Tuning a minibinder against a Comamonadaceae transcriptional regulator

The target was a transcriptional regulator from Comamonadaceae, or possibly one domain of it: MDKNDFVQWHKRLGFASQSEGAAALGVKRSTYANYMGGISRTTGKPVDYDLRLAYACAAIEAGIKPLGYQD

The starting design was a 93-residue minibinder: MSLNELEQLLKEANAELLEMSENPKKVSKKQLFKLFFPVARAFIRIMGGSPIKKSIKKVKKAAKKSKKKYIKAIQDALNDMYDLVKEAKKAAQ

Here is the predicted structure of the unmutated complex.
């Protein structure tokens, strides 16, 4: 997974803002902005698009609820 | 202009800027200016200038830098404005 994959996921999900995407993913808006930009503003290093993030994005797109989710 | 109309305007501006950010070489600073400042004026008219003063200052500084930095500053400012409009709509309910 890379920056382009994340940006395309964001677009496919139809989020109106980064705050909506961040809420869906369970991260701060600043963290989400780093994913959209590809560089961590805190460290100046490339974002680590790890396998956990990739699976979370795929699960959200598929409509799969987090483990332990209550309505 | 209503809060609902301002929200829609911000949503459309965010989407357009995202498309521009994918191909920044095809985008001019003039186009970025024409995208951002009408939206910022609409926000100020409805919400006041104080909530976004710092965001606008950062956009103006970034306009003198690279297109990528200008786009990033505009993205941050549009998302700040969108969050404030959503908060204002909830407070009005």
């Amino acid at each position: 997974m890379d920056k382009n994959d994340f940006v395309q996921w964001h677009k496919r999900l139809g989020f109106a803002s980064q705050s909506e995407g961040a809420a869906a993913l369970g991260v701060k808006r600043s963290t989400y902005a780093n994913y959209m930009g590809g560089i961590s503003r805190t460290t100046g290093k490339p974002v680590d698009y790890d396998l956990r993030l990739a699976y979370a994005c795929a699960a959200i797109e598929a409509g799969i609820k987090p483990l332990g989710y209550q309505d | 202009m209503s809060l609902n109309e301002l929200e829609q305007l911000l949503k459309e501006a965010n989407a357009e800027l995202l498309e521009m950010s994918e191909n920044p070489k095809k985008v001019s600073k003039k186009q970025l200016f024409k995208l951002f400042f009408p939206v910022a004026r609409a926000f100020i008219r409805i919400m006041g200038g104080s909530p976004i003063k710092k965001s606008i200052k950062k956009v103006k500084k970034a306009a003198k830098k690279s297109k990528k930095k200008y786009i990033k500053a505009i993205q941050d400012a549009l998302n700040d404005m969108y969050d404030l409009v959503k908060e204002a709509k909830k407070a009005a309910q």

The site on the target included a helical stretch carrying Val7, Gln8 and Lys11, a loop at Ala16 and Ser17, the helical residues Gln18 to Glu20, and the arginines Arg29 and Arg41. The binder faced it with its first and fourth helices. Each step made one mutation in the incumbent, the best design so far. All structures and binding effects here were computed, and would need experiments to confirm them.

Step 1 put phenylalanine in place of Tyr82, in the binder's fourth helix. Variant and incumbent were predicted to bind about equally well. Tyrosine had rested against the target's Ala16 and Ser17 and hydrogen bonded to its Glu20. Phenylalanine kept the packing without the bond, while binder Asn79 picked up a contact with target Arg29. The hydroxyl seemed dispensable, but with no advantage from removing it, tyrosine stayed.

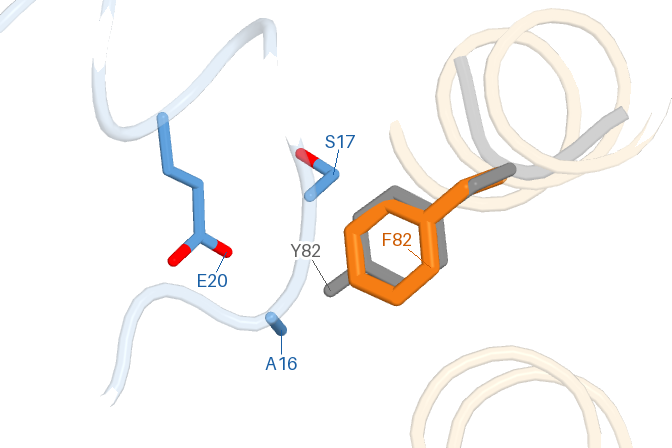
Phenylalanine (orange) in place of binder Tyr82 (gray), with target Ala16, Ser17 and Glu20 (blue). In every panel, a dashed line is a polar contact in that particular model; some don't hold up in repeat predictions, and the text doesn't count them.

Step 2 tried asparagine in place of the binder's Lys11, in the first helix. Modelled with the target, this looked like a far weaker binder. Lysine had lain against target Ala16, whereas the variant could not be placed reliably on the target. A short polar side chain may be a poor substitute for lysine's long hydrocarbon stem, though so modest a contact hardly explains the size of the drop.

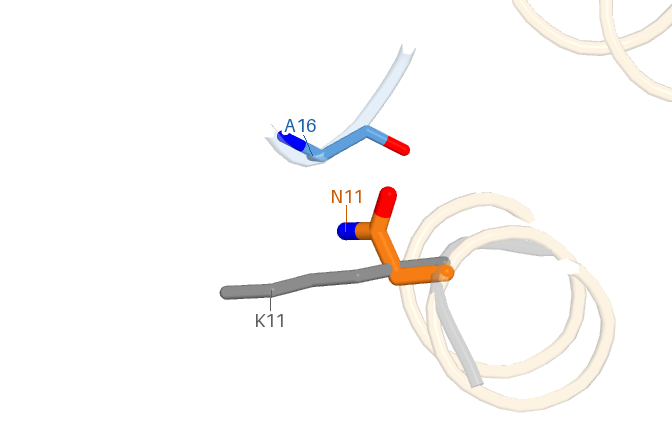
Asparagine in place of binder Lys11, overlaid on the earlier pose beside target Ala16.

Step 3 placed arginine in place of Glu22, also in the binder's first helix. Predicted engagement of the target fell sharply. Glutamate had formed a salt bridge with target Lys11 and a hydrogen bond with target Gln8. No trustworthy arrangement emerged for the variant, plausibly because a positive side chain now faced a positive lysine.

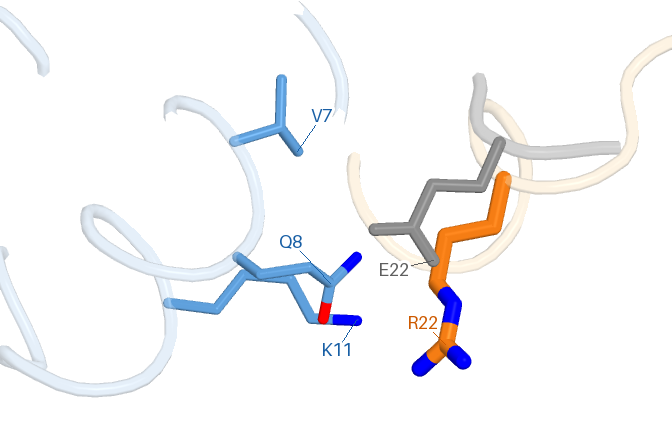
Arginine in place of binder Glu22, overlaid on the earlier pose with target Val7, Gln8 and Lys11.

Step 4 introduced lysine in place of Asp76, in the binder's fourth helix. On this prediction, the mutation would make binding much weaker. Aspartate had paired with target Arg41, and with the charge reversed, the binder's position became uncertain. Repulsion from the target's arginines was a likely cause.

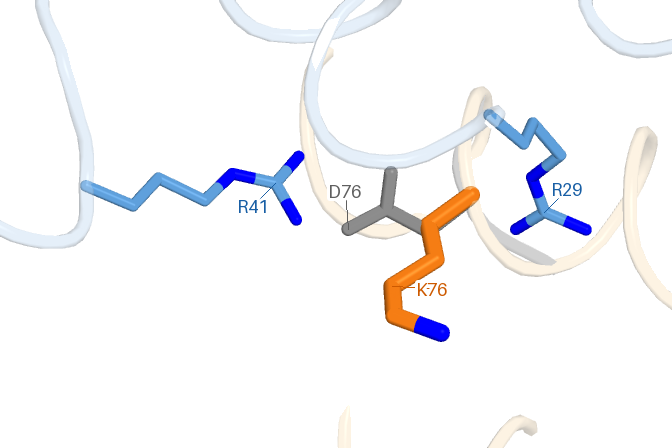
Lysine in place of binder Asp76, overlaid on the earlier pose with target Arg29 and Arg41.

Step 5, methionine in place of the binder's Tyr82, brought a large loss of predicted affinity. Tyrosine's ring had covered target Ala16 and Ser17, and the variant yielded no dependable model of the complex. Since phenylalanine had been tolerated, the flat ring probably offered something that a flexible hydrophobic chain could not.

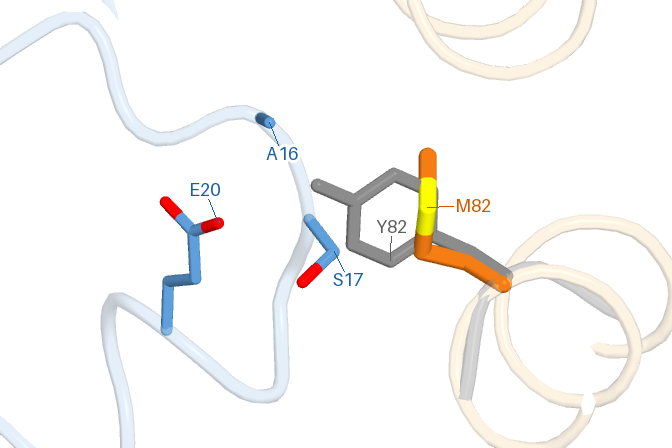
Methionine in place of binder Tyr82, overlaid on the earlier pose with target Ala16, Ser17 and Glu20.

Step 6 used glutamine in place of the binder's Glu22. The computed verdict on binding was a heavy loss. Glutamine has nearly the shape of glutamate and can still hydrogen bond, but it cannot form the salt bridge to target Lys11, and the variant found no clear seat on the target. Together with the arginine result, this suggested that the negative charge itself mattered.

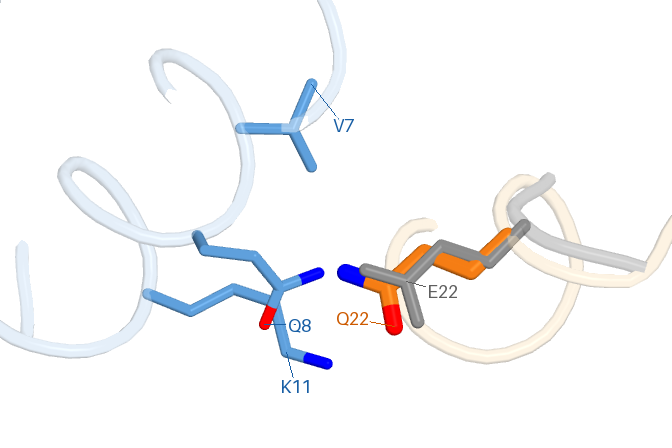
Glutamine in place of binder Glu22, overlaid on the earlier pose with target Val7, Gln8 and Lys11.

Step 7 put tryptophan in place of Lys72, in the binder's fourth helix. The variant was predicted to bind far more tightly, and it became the incumbent. Lysine had pressed against target Arg41, holding like charges close together. Tryptophan kept the contact without the repulsion, which may account for the gain. Elsewhere, binder Gln75 gained a hydrogen bond to target Arg41 and binder Asn79 met target Arg29, while binder Glu22 lost its hydrogen bond to target Gln8.

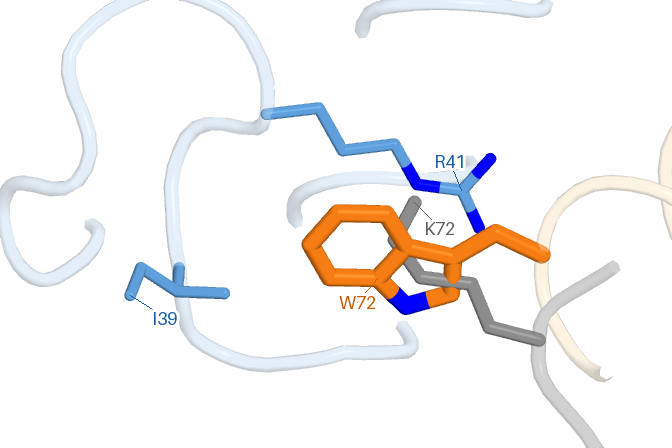
Tryptophan in place of binder Lys72, with target Ile39 and Arg41.

Step 8 tried isoleucine in place of Asp80, further along the same binder helix. In the modelled complex it appeared to be a weaker binder. Aspartate had formed a salt bridge with target Arg29, whereas isoleucine made no lasting contact. Arg29 also traded its bridge with binder Asp83 for one with binder Asp76, a reshuffle that apparently did not make up for the missing acid.

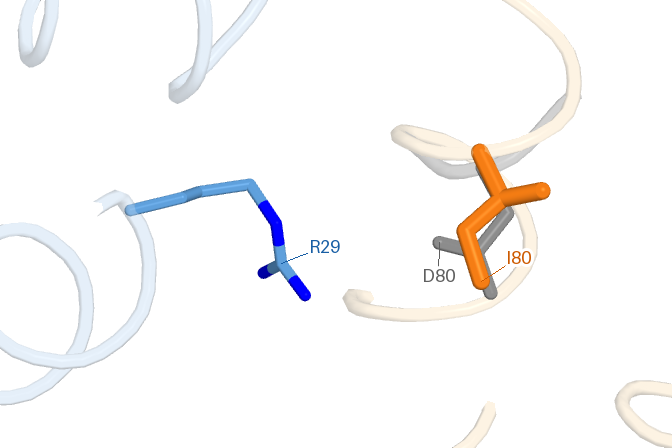
Isoleucine in place of binder Asp80, with target Arg29.

Step 9 introduced leucine in place of Asn14, in the binder's first helix. Computed engagement of the target strengthened, and leucine was carried forward alongside Trp72. Asparagine had only grazed the target's Ala16 and Ser17, while leucine settled against Ser17. A nonpolar side chain of moderate size seemed to fit this loop more snugly.

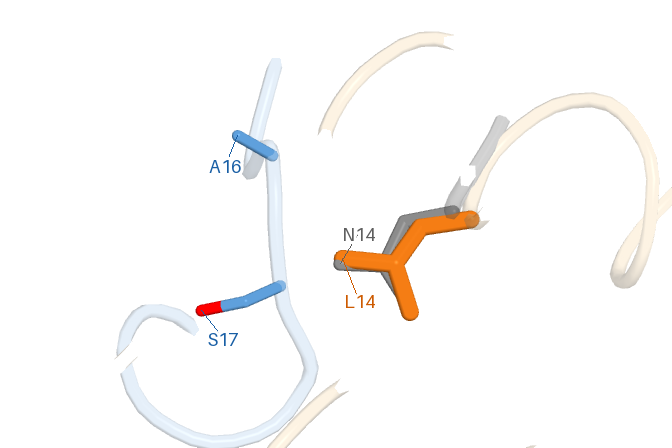
Leucine in place of binder Asn14, with target Ala16 and Ser17.

Step 10 put tyrosine in place of the binder's new Leu14. The prediction was that this would weaken binding greatly. Tyrosine kept the contact with target Ser17 and added packing and a hydrogen bond with target Gln18, so the contacts alone did not explain the result. The ring may have been too bulky for the space, a reminder that extra contacts need not mean a better fit.

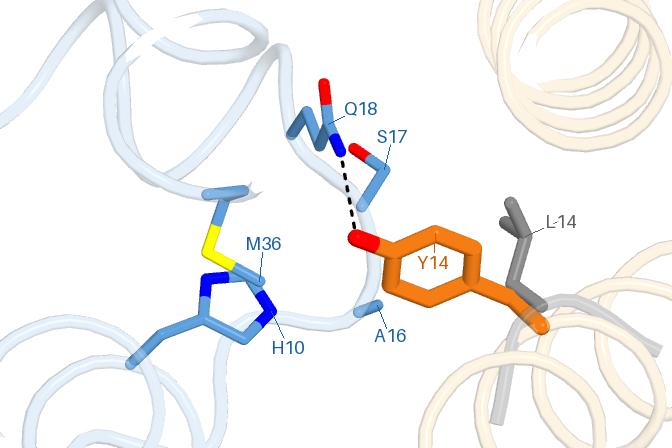
Tyrosine in place of binder Leu14, with target His10, Ala16, Ser17, Gln18 and Met36.

Step 11, aspartate in place of the binder's Tyr82, led to a steep fall in predicted affinity. Aspartate touched target Ser17 and hydrogen bonded to it, but gave up tyrosine's contact with target Ala16. It also set a negative charge near target Glu20, formerly a hydrogen bond partner. Both the missing ring and the repulsion probably contributed.

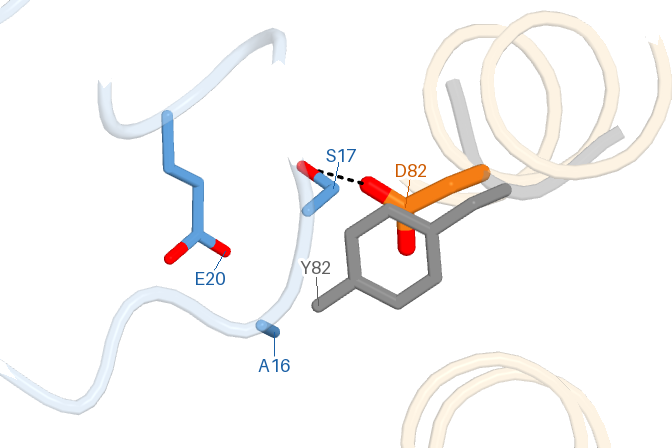
Aspartate in place of binder Tyr82, with target Ala16, Ser17 and Glu20.

Step 12 tried methionine in place of the binder's Leu14. The computed call on binding was essentially no change, so leucine stayed. Methionine leaned on target Ser17 as leucine had, consistent with a position that suits medium-sized hydrophobic side chains.

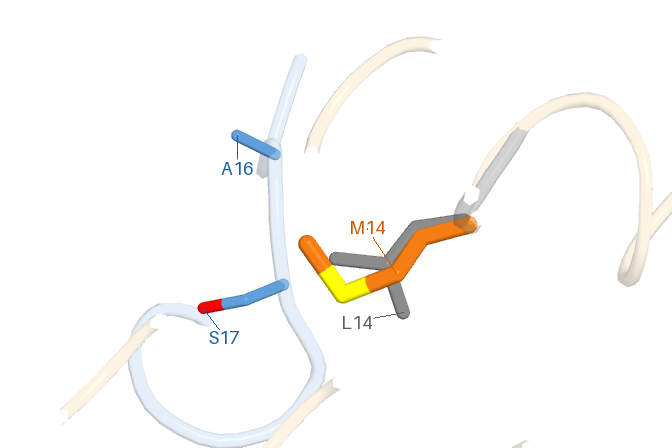
Methionine in place of binder Leu14, with target Ala16 and Ser17.

Step 13 put serine in place of the binder's Asp76. The variant was expected to bind about as well as the incumbent, and was not kept. The salt bridge with target Arg41 gave way to hydrogen bonds with target Arg29. Binder Asn79 gained hydrogen bonds to target Ser19 but stopped packing against target Gln18, and binder Gln75 lost its bond to Arg41. The acid thus looked replaceable, suggesting that lysine's earlier trouble here came mainly from its positive charge.

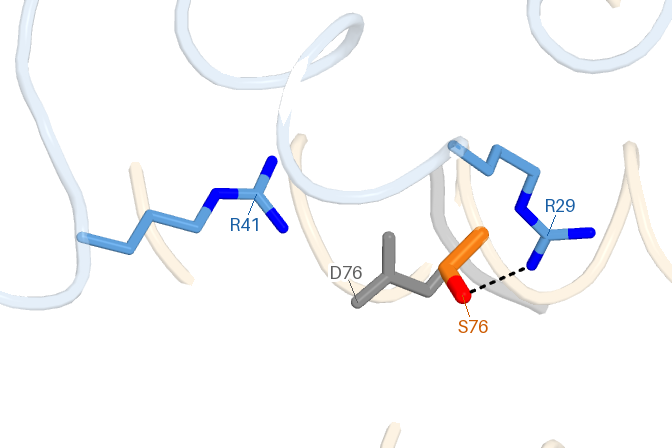
Serine in place of binder Asp76, with target Arg29 and Arg41.

Step 14 introduced aspartate in place of Asn79, in the binder's fourth helix. Modelled in complex, it emerged as a stronger binder and became the incumbent. Aspartate preserved asparagine's hydrogen bond to the backbone of target Gln18 and its packing against the target's Gln18 and Arg29. It added a salt bridge to Arg29, probably the source of the gain, with almost no change in shape. Binder Tyr82 also came to rest against target Glu20, while binder Gln75 lost its hydrogen bond to target Arg41.

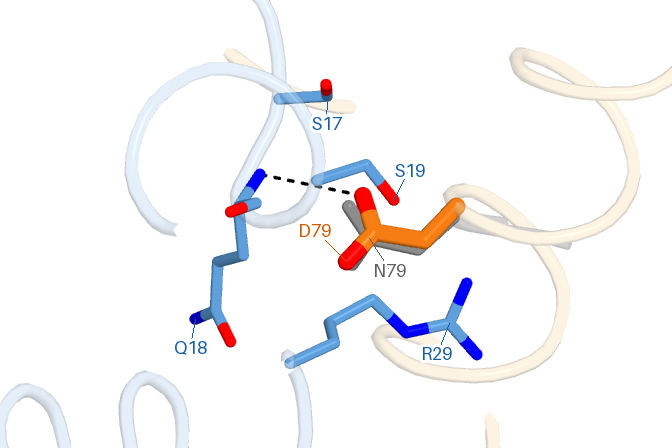
Aspartate in place of binder Asn79, with target Ser17, Gln18, Ser19 and Arg29.

Step 15 restored asparagine in place of the binder's Leu14. Predicted engagement dropped a long way. Leucine's packing against target Ser17 dwindled to a glancing touch on the loop. Binder Glu22 lost contact with target Val7, although binder Leu18 reached target Met36 and binder Gln75 regained its bond to target Arg41. The reversal supported the value of hydrophobic packing at position 14.

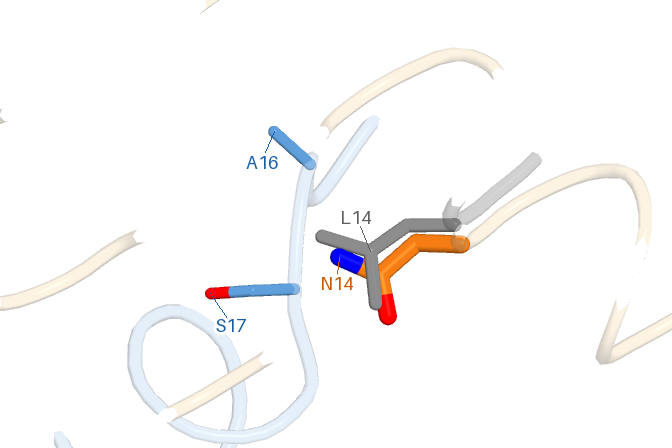
Asparagine in place of binder Leu14, with target Ala16 and Ser17.

Step 16 tried aspartate in place of the binder's Trp72. By this prediction, binding would be much the same, and tryptophan remained. Aspartate stayed against target Arg41 and formed a salt bridge with it, while binder Asp79 lost its bridge to target Arg29 and binder Gln75 its hydrogen bond to target Gln18. That such different residues served equally suggested that the gain in step 7 owed more to removing lysine than to adding a ring.

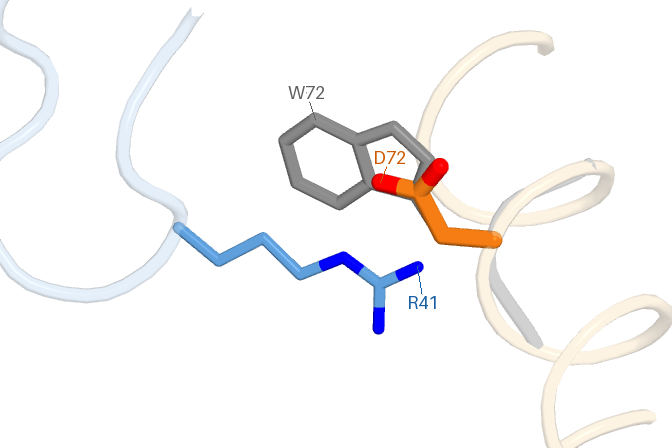
Aspartate in place of binder Trp72, with target Arg41.

Step 17, methionine in place of the binder's Lys11, left predicted affinity roughly level, and lysine was retained. Methionine lay against target Ala16 as lysine had, though binder Gln75 lost its hydrogen bond to target Gln18 and binder Lys86 its salt bridge to target Glu20. Set beside the asparagine result in an earlier design, this implied that length and nonpolar surface counted for more here than charge.

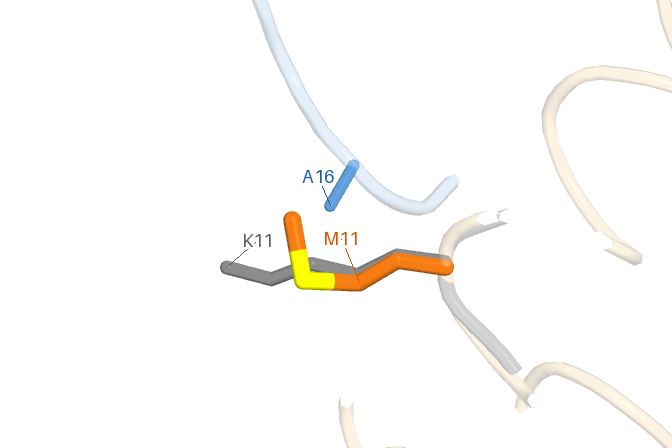
Methionine in place of binder Lys11, with target Ala16.

Step 18 put glycine in place of the binder's Asp79. The computed verdict was a loss of binding strength. Aspartate had held the target's Gln18 and Arg29, whereas glycine scarcely reached Arg29. Binder Gln75 shifted from target Gln18 to target Arg41, and binder Tyr82 stopped packing against target Glu20. The side chain at position 79 seemed to support its neighbours' contacts as well as its own.

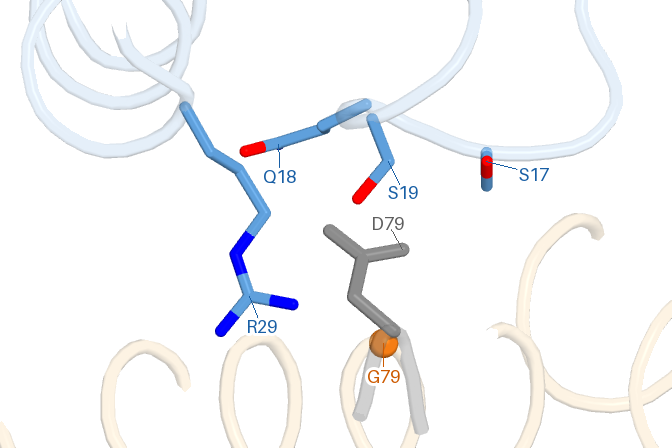
Glycine in place of binder Asp79, with target Ser17, Gln18, Ser19 and Arg29.

The best design overall came from step 14, with tryptophan in place of Lys72, leucine in place of Asn14 and aspartate in place of Asn79. It was predicted to bind far better than the starting design, and its interface was modelled with confidence.

Its sequence was: MSLNELEQLLKEALAELLEMSENPKKVSKKQLFKLFFPVARAFIRIMGGSPIKKSIKKVKKAAKKSKKKYIWAIQDALDDMYDLVKEAKKAAQ

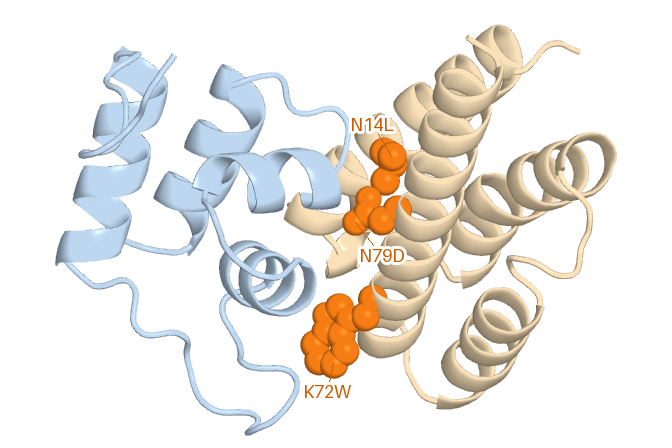
The final complex, with the target in pale blue, the binder in pale orange, and binder Leu14, Trp72 and Asp79 as orange spheres.

Along the binder's fourth helix, the predictions favored an acidic face toward the target's arginines. Binder Asp79, Asp80 and Asp83 gathered around target Arg29, and glycine at 79 or isoleucine at 80 weakened predicted binding. Near target Arg41, the main lesson was to avoid positive charge: tryptophan or aspartate served at binder position 72, and aspartate or serine at 76, but lysine fared poorly at both. Binder position 82 called for an aromatic ring over target Ala16 and Ser17, with tyrosine or phenylalanine much preferred to methionine or aspartate.

On the binder's first helix, the predictions favored glutamate at position 22, opposite target Lys11, over a neutral or positive replacement. Against the target's loop, they preferred a long side chain such as lysine or methionine at binder position 11, and a medium-sized hydrophobic one such as leucine or methionine at 14. They argued against asparagine at either position, and against the bulk of tyrosine at 14.